Target, archease from an Acidobacteriota bacterium: MTTSGYREIDHTADVGFEIWADSIPGLFAEAVLALSEVCYERTAVLWAEERSMEVRGTDPEEQLVRWLQETYLQLESGLWLTAAATNVVVKGEMVKGILHGEPIDPARHTLHSEIKAITYHGLKIVREHGLWRTTVVVDV

Starting binder, a 116-residue nanobody: EVQLVESGGGQVETGGSLRLSCQASGSLLSRYGVAWFRQRPGKEREFVATIDSIDGIETYGSSVKGRFTISRDNAKSTVYLQMNSLKPEDTAVYYCYARRGLSDSWGQGTQVTVSS

A model of the two together, with the target as the first chain:
Amino acid sequence: MTTSGYREIDHTADVGFEIWADSIPGLFAEAVLALSEVCYERTAVLWAEERSMEVRGTDPEEQLVRWLQETYLQLESGLWLTAAATNVVVKGEMVKGILHGEPIDPARHTLHSEIKAITYHGLKIVREHGLWRTTVVVDV
Amino acid sequence: EVQLVESGGGQVETGGSLRLSCQASGSLLSRYGVAWFRQRPGKEREFVATIDSIDGIETYGSSVKGRFTISRDNAKSTVYLQMNSLKPEDTAVYYCYARRGLSDSWGQGTQVTVSS
């Protein structure tokens, strides 16, 4: 049994994914993996570089949306692809962690989708049977 | 569609400096992620540098970090690559690359030759 994971779900006009983990920081790390898979084949991205990321939000759902927005912005504005997030810490309104990845290499990386928005639609982080769970819907 | 034209290439001796320019037209450069790539003789094209269009954070390939500096002037629709302490292994065709969403564009490239 895995203590964290994600899977894509069907949603009408958008892409949705369920995410679960044994901790809130783990949920945020797992969410980065899920978002990245929407955009590109994550396994093609090397752990060549690190960069720190920090966002703020007033509740866990806002924190998660801002965390994912900032993750995607690395690709959109900076041409940098994320393979994973580690060392995620949630304290008060702050969320920070380390993104691992590399600059885009058009010969190795194929972008599948553009994310137009990360939505609050139906977004709730709940705890069930020792795991934290949420569903995230993105507009592509 | 954005069109990119590189300039500033040429020949220089080891230890020298050059500044490359990438001029954009047909669209606003501020809307694009922009990077420099290069292709050394007999090698695949490789990443050199990029500058984030929003927060200006710079990212460099390991072989050029500390020697090259990327910058962006959105008012002039231009991205620059300042290349200092040049080495023979920096000899390559340098390409400007721009991307927004799923669309990308390449310049035609400019030759840099670093002699011993």
């Amino acid at each position: 049994m895995t203590t964290s994971g994600y899977r894509e779900i069907d949603h009408t006009a958008d892409v949705g994914f369920e995410i679960w983990a044994d901790s809130i920081p783990g949920l945020f790390a797992e969410a980065v993996l899920a978002l990245s898979e929407v955009c590109y084949e994550r396994t093609a991205v090397l752990w060549a570089e690190e960069r720190s990321m920090e966002v703020r939000g007033t509740d866990p759902e806002e924190q998660l949306v801002r965390w994912l927005q900032e993750t995607y912005l690395q690709l959109e504005s900076g041409l940098w692809l994320t393979a994973a997030a580690t060392n995620v810490v949630v304290k008060g309104e702050m969320v920070k962690g380390i993104l691992h990845g590399e600059p885009i290499d058009p010969a190795r990386h194929t972008l599948h989708s553009e994310i137009k928005a990360i939505t609050y639609h139906g977004l709730k982080i709940v705890r069930e049977h020792g795991l934290w769970r949420t569903t995230v819907v993105v507009d592509v | 569609e954005v069109q990119l034209v590189e300039s500033g290439g040429g020949q220089v001796e080891t230890g020298g400096s050059l500044r490359l320019s990438c001029q954009a037209s047909g669209s606003l450069l501020s809307r694009y992620g922009v990077a420099w790539f290069r292709q050394r003789p007999g090698k695949e094209r490789e990443f050199v540098a990029t500058i984030d269009s929003i927060d200006g954070i710079e990212t460099y390939g390991s072989s050029v970090k500390g020697r090259f500096t990327i910058s962006r002037d959105n008012a002039k629709s231009t991205v620059y690559l300042q290349m200092n302490s040049l080495k023979p292994e920096d000899t390559a065709v340098y390409y400007c690359y721009a991307r927004r969403g799923l669309s990308d564009s390449w310049g035609q490239g400019t030759q840099v030759t670093v002699s011993s």

The site spans target helix residues L73, E76, S77 and G78, strand residues E49, R51 and P103, and loop residues L79, I104, P106 and L111 to E114. The binder's CDR2 loop meets the helix and target R51, CDR3 lies mainly against the loops, and framework residues F37, F47 and W106 cover target P103, I104 and P106. Numbering is sequential along each chain, not by an antibody scheme. All structures and binding outcomes here are computed predictions, not measurements.

Candidate 1 is T50L+S53Y. Binder T50 grazes target G78 and L79, while binder S53 shares a backbone hydrogen bond with target S77. This variant's predicted binding is far weaker than that of the running best, here the starting design. No reliable pose emerges, so neither swap can be singled out.

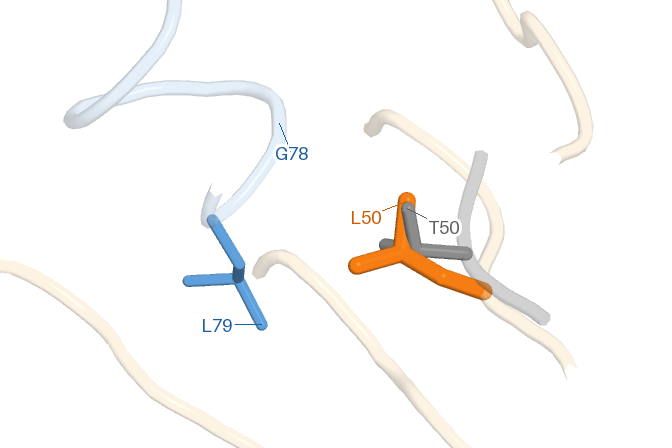
T50L beside target G78 and L79, with the old side chain gray, the new one orange and target residues blue. In every panel, a dashed line is a polar contact in that particular model; the text goes by what most predictions agree on, which may be fewer bonds.

Candidate 2 is G33N+T59G. Binder G33, in CDR1, lightly contacts target E76, S77 and L79, and binder T59 hydrogen-bonds to target R51. Under these swaps, modelled affinity moves sharply downward, and the binder's placement is uncertain. Crowding at position 33 or loss of the threonine hydroxyl could contribute.

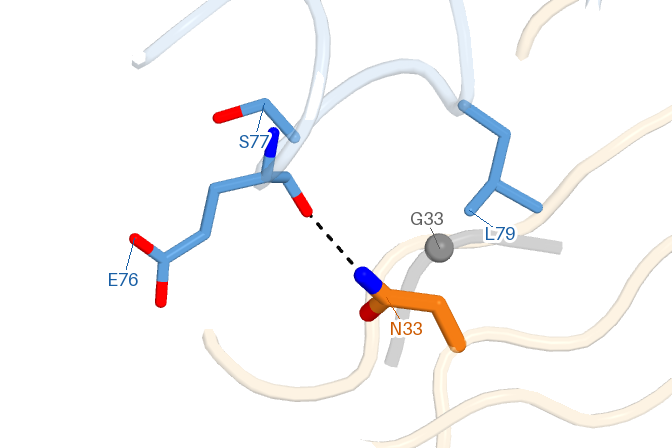
G33N beside target E76, S77 and L79.

Candidate 3, G33A+R100K, changes the same glycine and CDR3 residue R100, which brushes target E76. Predicted binding improves, and the candidate becomes the running best. A33 packs against target L79, while K100 holds no stable contact. The added methyl plausibly fills a small hydrophobic gap, although neither swap is tested alone.

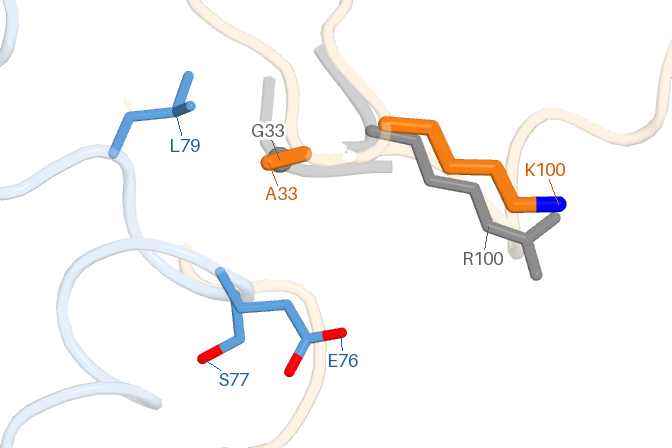
G33A+R100K with target E76, S77 and L79.

Candidate 4 is I54G+T59V. Binder I54 rests against target L73 and S77, and T59 bonds to target R51. Its binding is expected to be much weaker than that of the running best. The pose is unresolved, but glycine gives up a packing side chain and valine lacks threonine's hydroxyl, so either may matter.

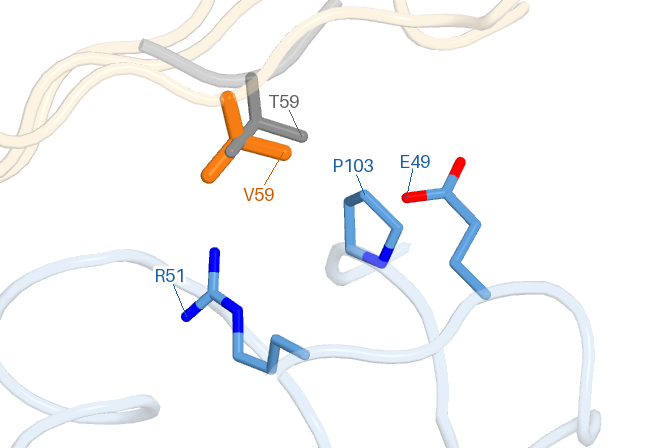
T59V with target E49, R51 and P103.

Candidate 5 is T50E+D52Q. Binder T50 skims target G78 and L79, while binder D52 packs against and hydrogen-bonds to target S77 and the G78 backbone. Computed affinity drops steeply, without a dependable pose. Glutamine may be too long to preserve those bonds, and glutamate may place charge beside a hydrophobic surface.

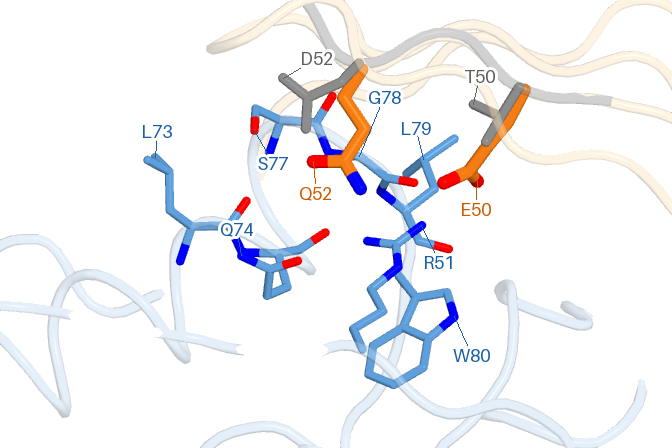
T50E+D52Q laid onto the earlier design's pose, with target residues including S77, G78 and L79.

Candidate 6, Y97R, replaces a CDR3 tyrosine that lies against target L79 and P106. Predicted binding deteriorates greatly versus the running best, and no convincing complex forms. These nonpolar partners probably suit an aromatic ring better than a flexible, charged side chain.

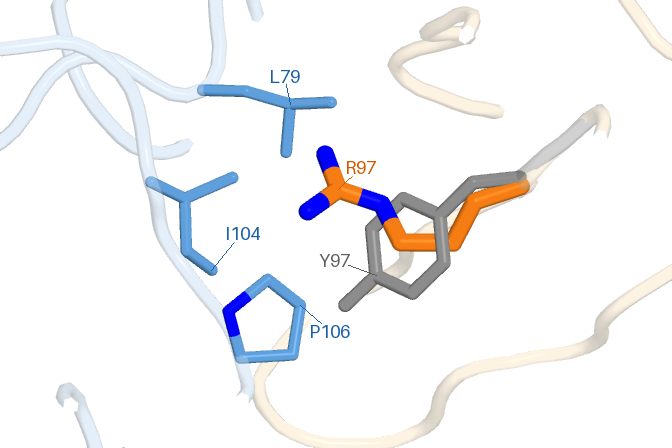
Y97R laid onto the earlier design's pose, with target L79, I104 and P106.

Candidate 7 is I51T+G101Y. In the running best, I51 grazes target S77 and G101 grazes target L111 and E114. The variant's modelled binding is far weaker, with no trustworthy pose. Tyrosine may crowd the target or restrict CDR3, while threonine could disturb the binder's own packing.

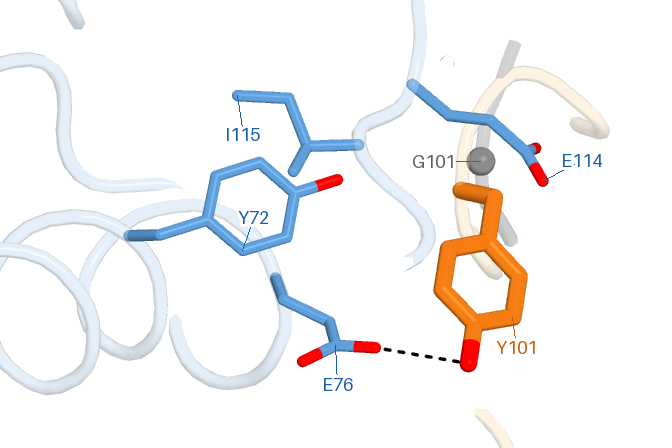
G101Y with target Y72, E76, E114 and I115.

Candidate 8, S53R, changes a CDR2 serine that hydrogen-bonds to the backbone of target S77. Under S53R, predicted affinity moves upward, and the swap joins G33A+R100K in the running best. R53 keeps the bond between backbones, packs against target S77 and forms a salt bridge with target E76. The gain likely comes from a positive side chain long enough to reach that acid.

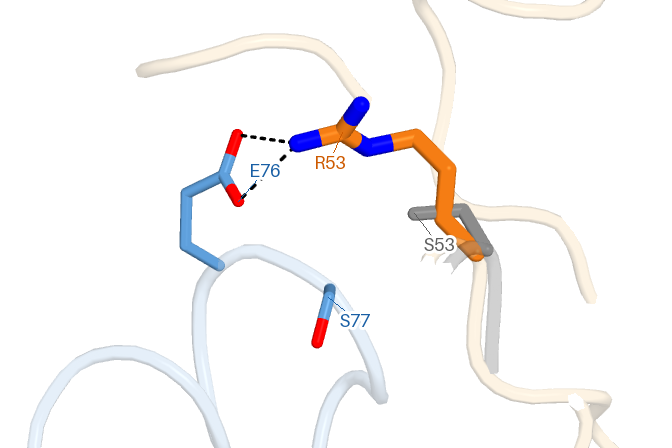
S53R with target E76 and S77.

Candidate 9 is T50K+G101M. Both binder residues make only marginal contact, T50 with target G78 and L79, and G101 with target L111 and E114. Computed binding deteriorates severely versus the running best, and the pose is uncertain. Both replacements are long, suggesting that light contact need not mean spare room.

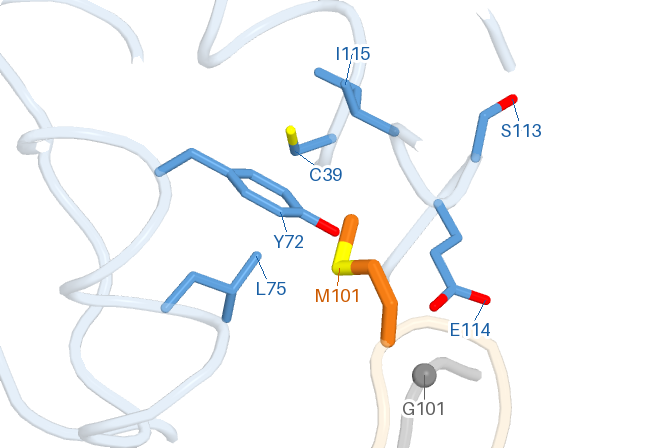
G101M with target residues including Y72, L75, S113 and E114.

Candidate 10, G101D+L102A, alters that glycine and binder L102, which nestles against target L111, H112 and S113. Its predicted binding is much weaker than that of the running best. Both new residues hydrogen-bond through their backbones to target E114, but D101 also brings a negative charge near that acid. Binder Y97 loses contact with target P106, and binder E44 gains contact with target A107. Repulsion and lost packing probably outweigh the additions.

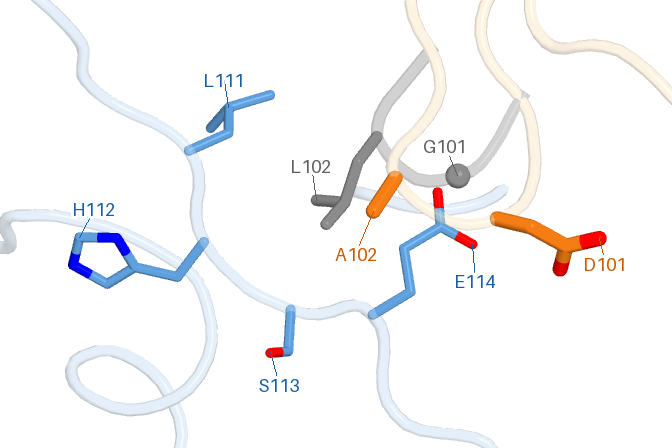
G101D+L102A with target L111, H112, S113 and E114.

Candidate 11, T59D, replaces the binder threonine that hydrogen-bonds to target R51. Under this swap, modelled affinity falls sharply. D59 forms a salt bridge with R51 but also sits close to target E49. Repulsion between the acids may outweigh the bridge, whereas neutral threonine engages the arginine without that cost.

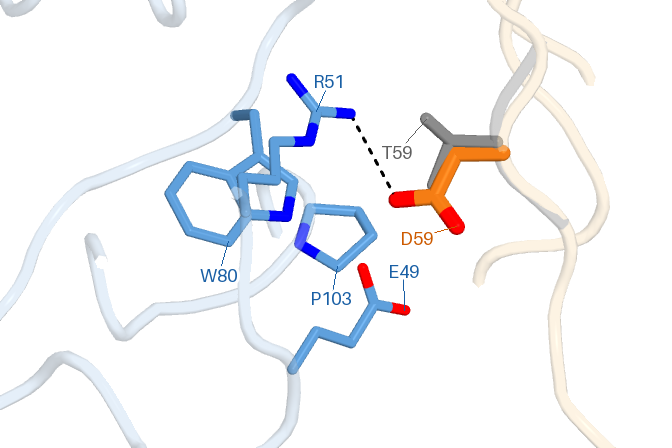
T59D with target E49, R51, W80 and P103.

Candidate 12 is T50R+Y97D. Binder T50 brushes target G78 and L79, and binder Y97 covers target L79 and P106. Predicted binding deteriorates greatly versus the running best, leaving no reliable pose. Loss of the ring, or new charges beside a nonpolar patch, could account for this.

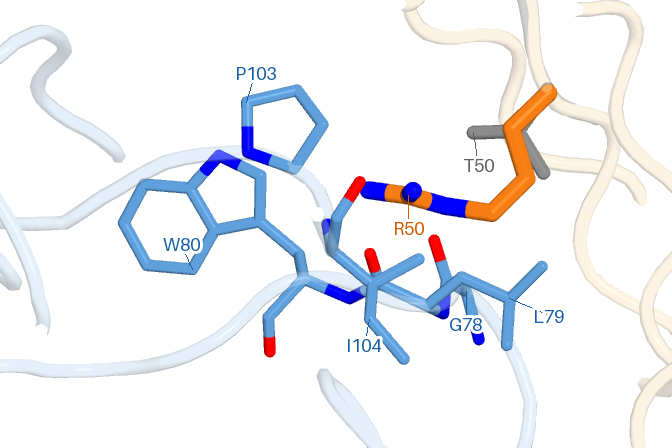
T50R laid onto the earlier design's pose, with target G78, L79, W80, P103 and I104.

Candidate 13, L102N, changes only the binder leucine that contacts target L111, H112 and S113. Its computed binding is weaker than that of the running best. N102 hydrogen-bonds to the target H112 backbone and rests against target E114. Elsewhere, binder D52 loses its bond to the target G78 backbone, and binder Y97 its packing with target P106. The polar contact apparently does not make up for leucine's fit.

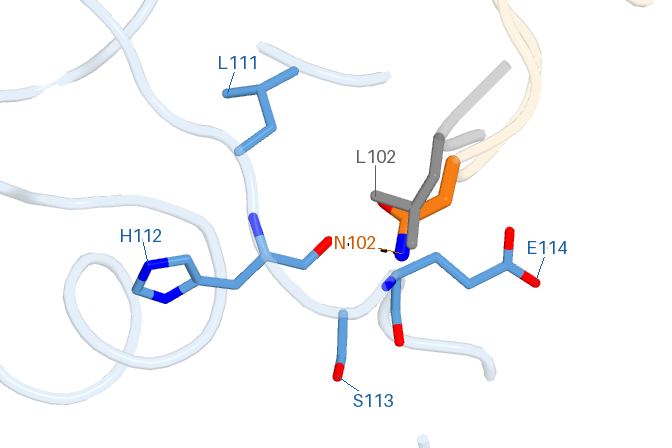
L102N with target L111, H112, S113 and E114.

Candidate 14, A33R, replaces the binder alanine that sits against target L79. Predicted affinity moves far downward, and the binder cannot be placed with confidence. Arginine probably overfills a space that accepts a methyl, which would also fit the earlier candidate carrying G33N.

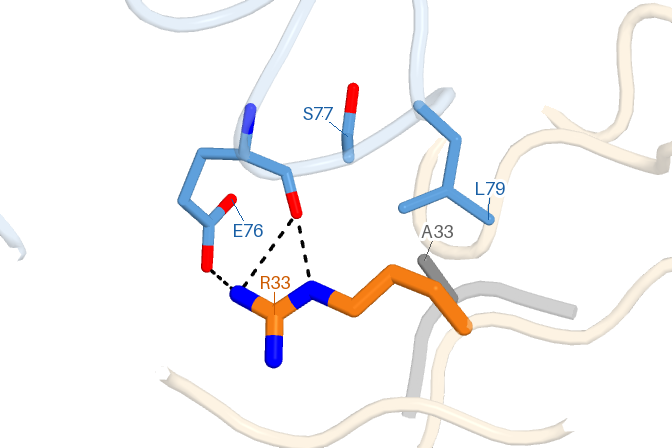
A33R with target E76, S77 and L79.

Candidate 15, D55S, changes a CDR2 residue with no persistent target contact. Modelled binding holds about steady versus the running best, and the swap is not carried forward. S55 also lacks a stable contact, which likely explains the similar result.

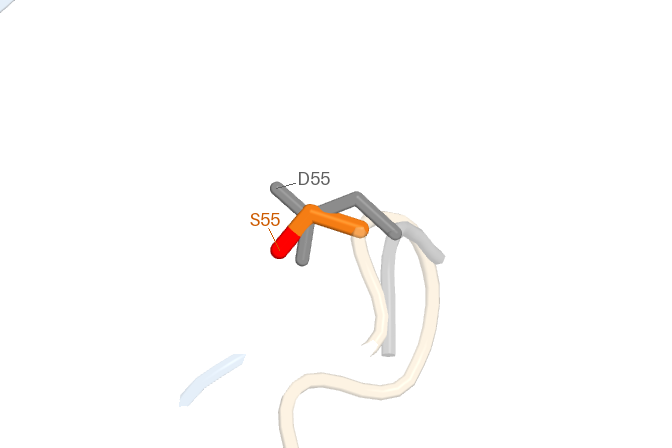
D55S, with no target residue near enough to be drawn.

The best design overall is candidate 8, carrying G33A+S53R+R100K. Its interface is confidently modelled, and its predicted binding is far stronger than that of the starting design.

Final binder: EVQLVESGGGQVETGGSLRLSCQASGSLLSRYAVAWFRQRPGKEREFVATIDRIDGIETYGSSVKGRFTISRDNAKSTVYLQMNSLKPEDTAVYYCYARKGLSDSWGQGTQVTVSS

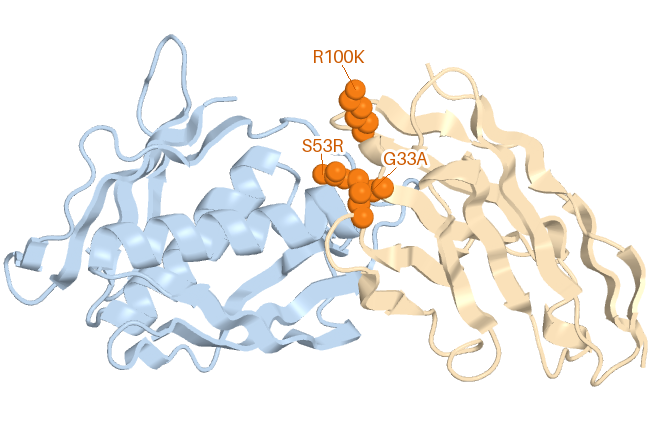
The final complex, with the target pale blue, the binder pale orange and the side chains changed by G33A+S53R+R100K as orange spheres.

The predictions favor a binder that covers target L79, P103, I104 and P106 with aromatic side chains: Y97, supported by the untested F37, F47 and W106. Binder R99, also untested, packs against target L79 and L111, and leucine is preferred at binder position 102, against target L111 to S113. At binder position 33, a small alanine appears to suit target L79, although its gain comes paired with R100K. In CDR2, the favored set is arginine at 53 to reach target E76, neutral threonine at 59 for target R51, and, on evidence from paired swaps only, D52 and I54 against target S77.

The predictions disfavor bulk at binder position 33, charge at 97, asparagine at 102, and an acid at 59, where the target's arginine has an acidic neighbor. Larger or charged residues at binder positions 50 and 101 also look best avoided, though each is tried only alongside another swap.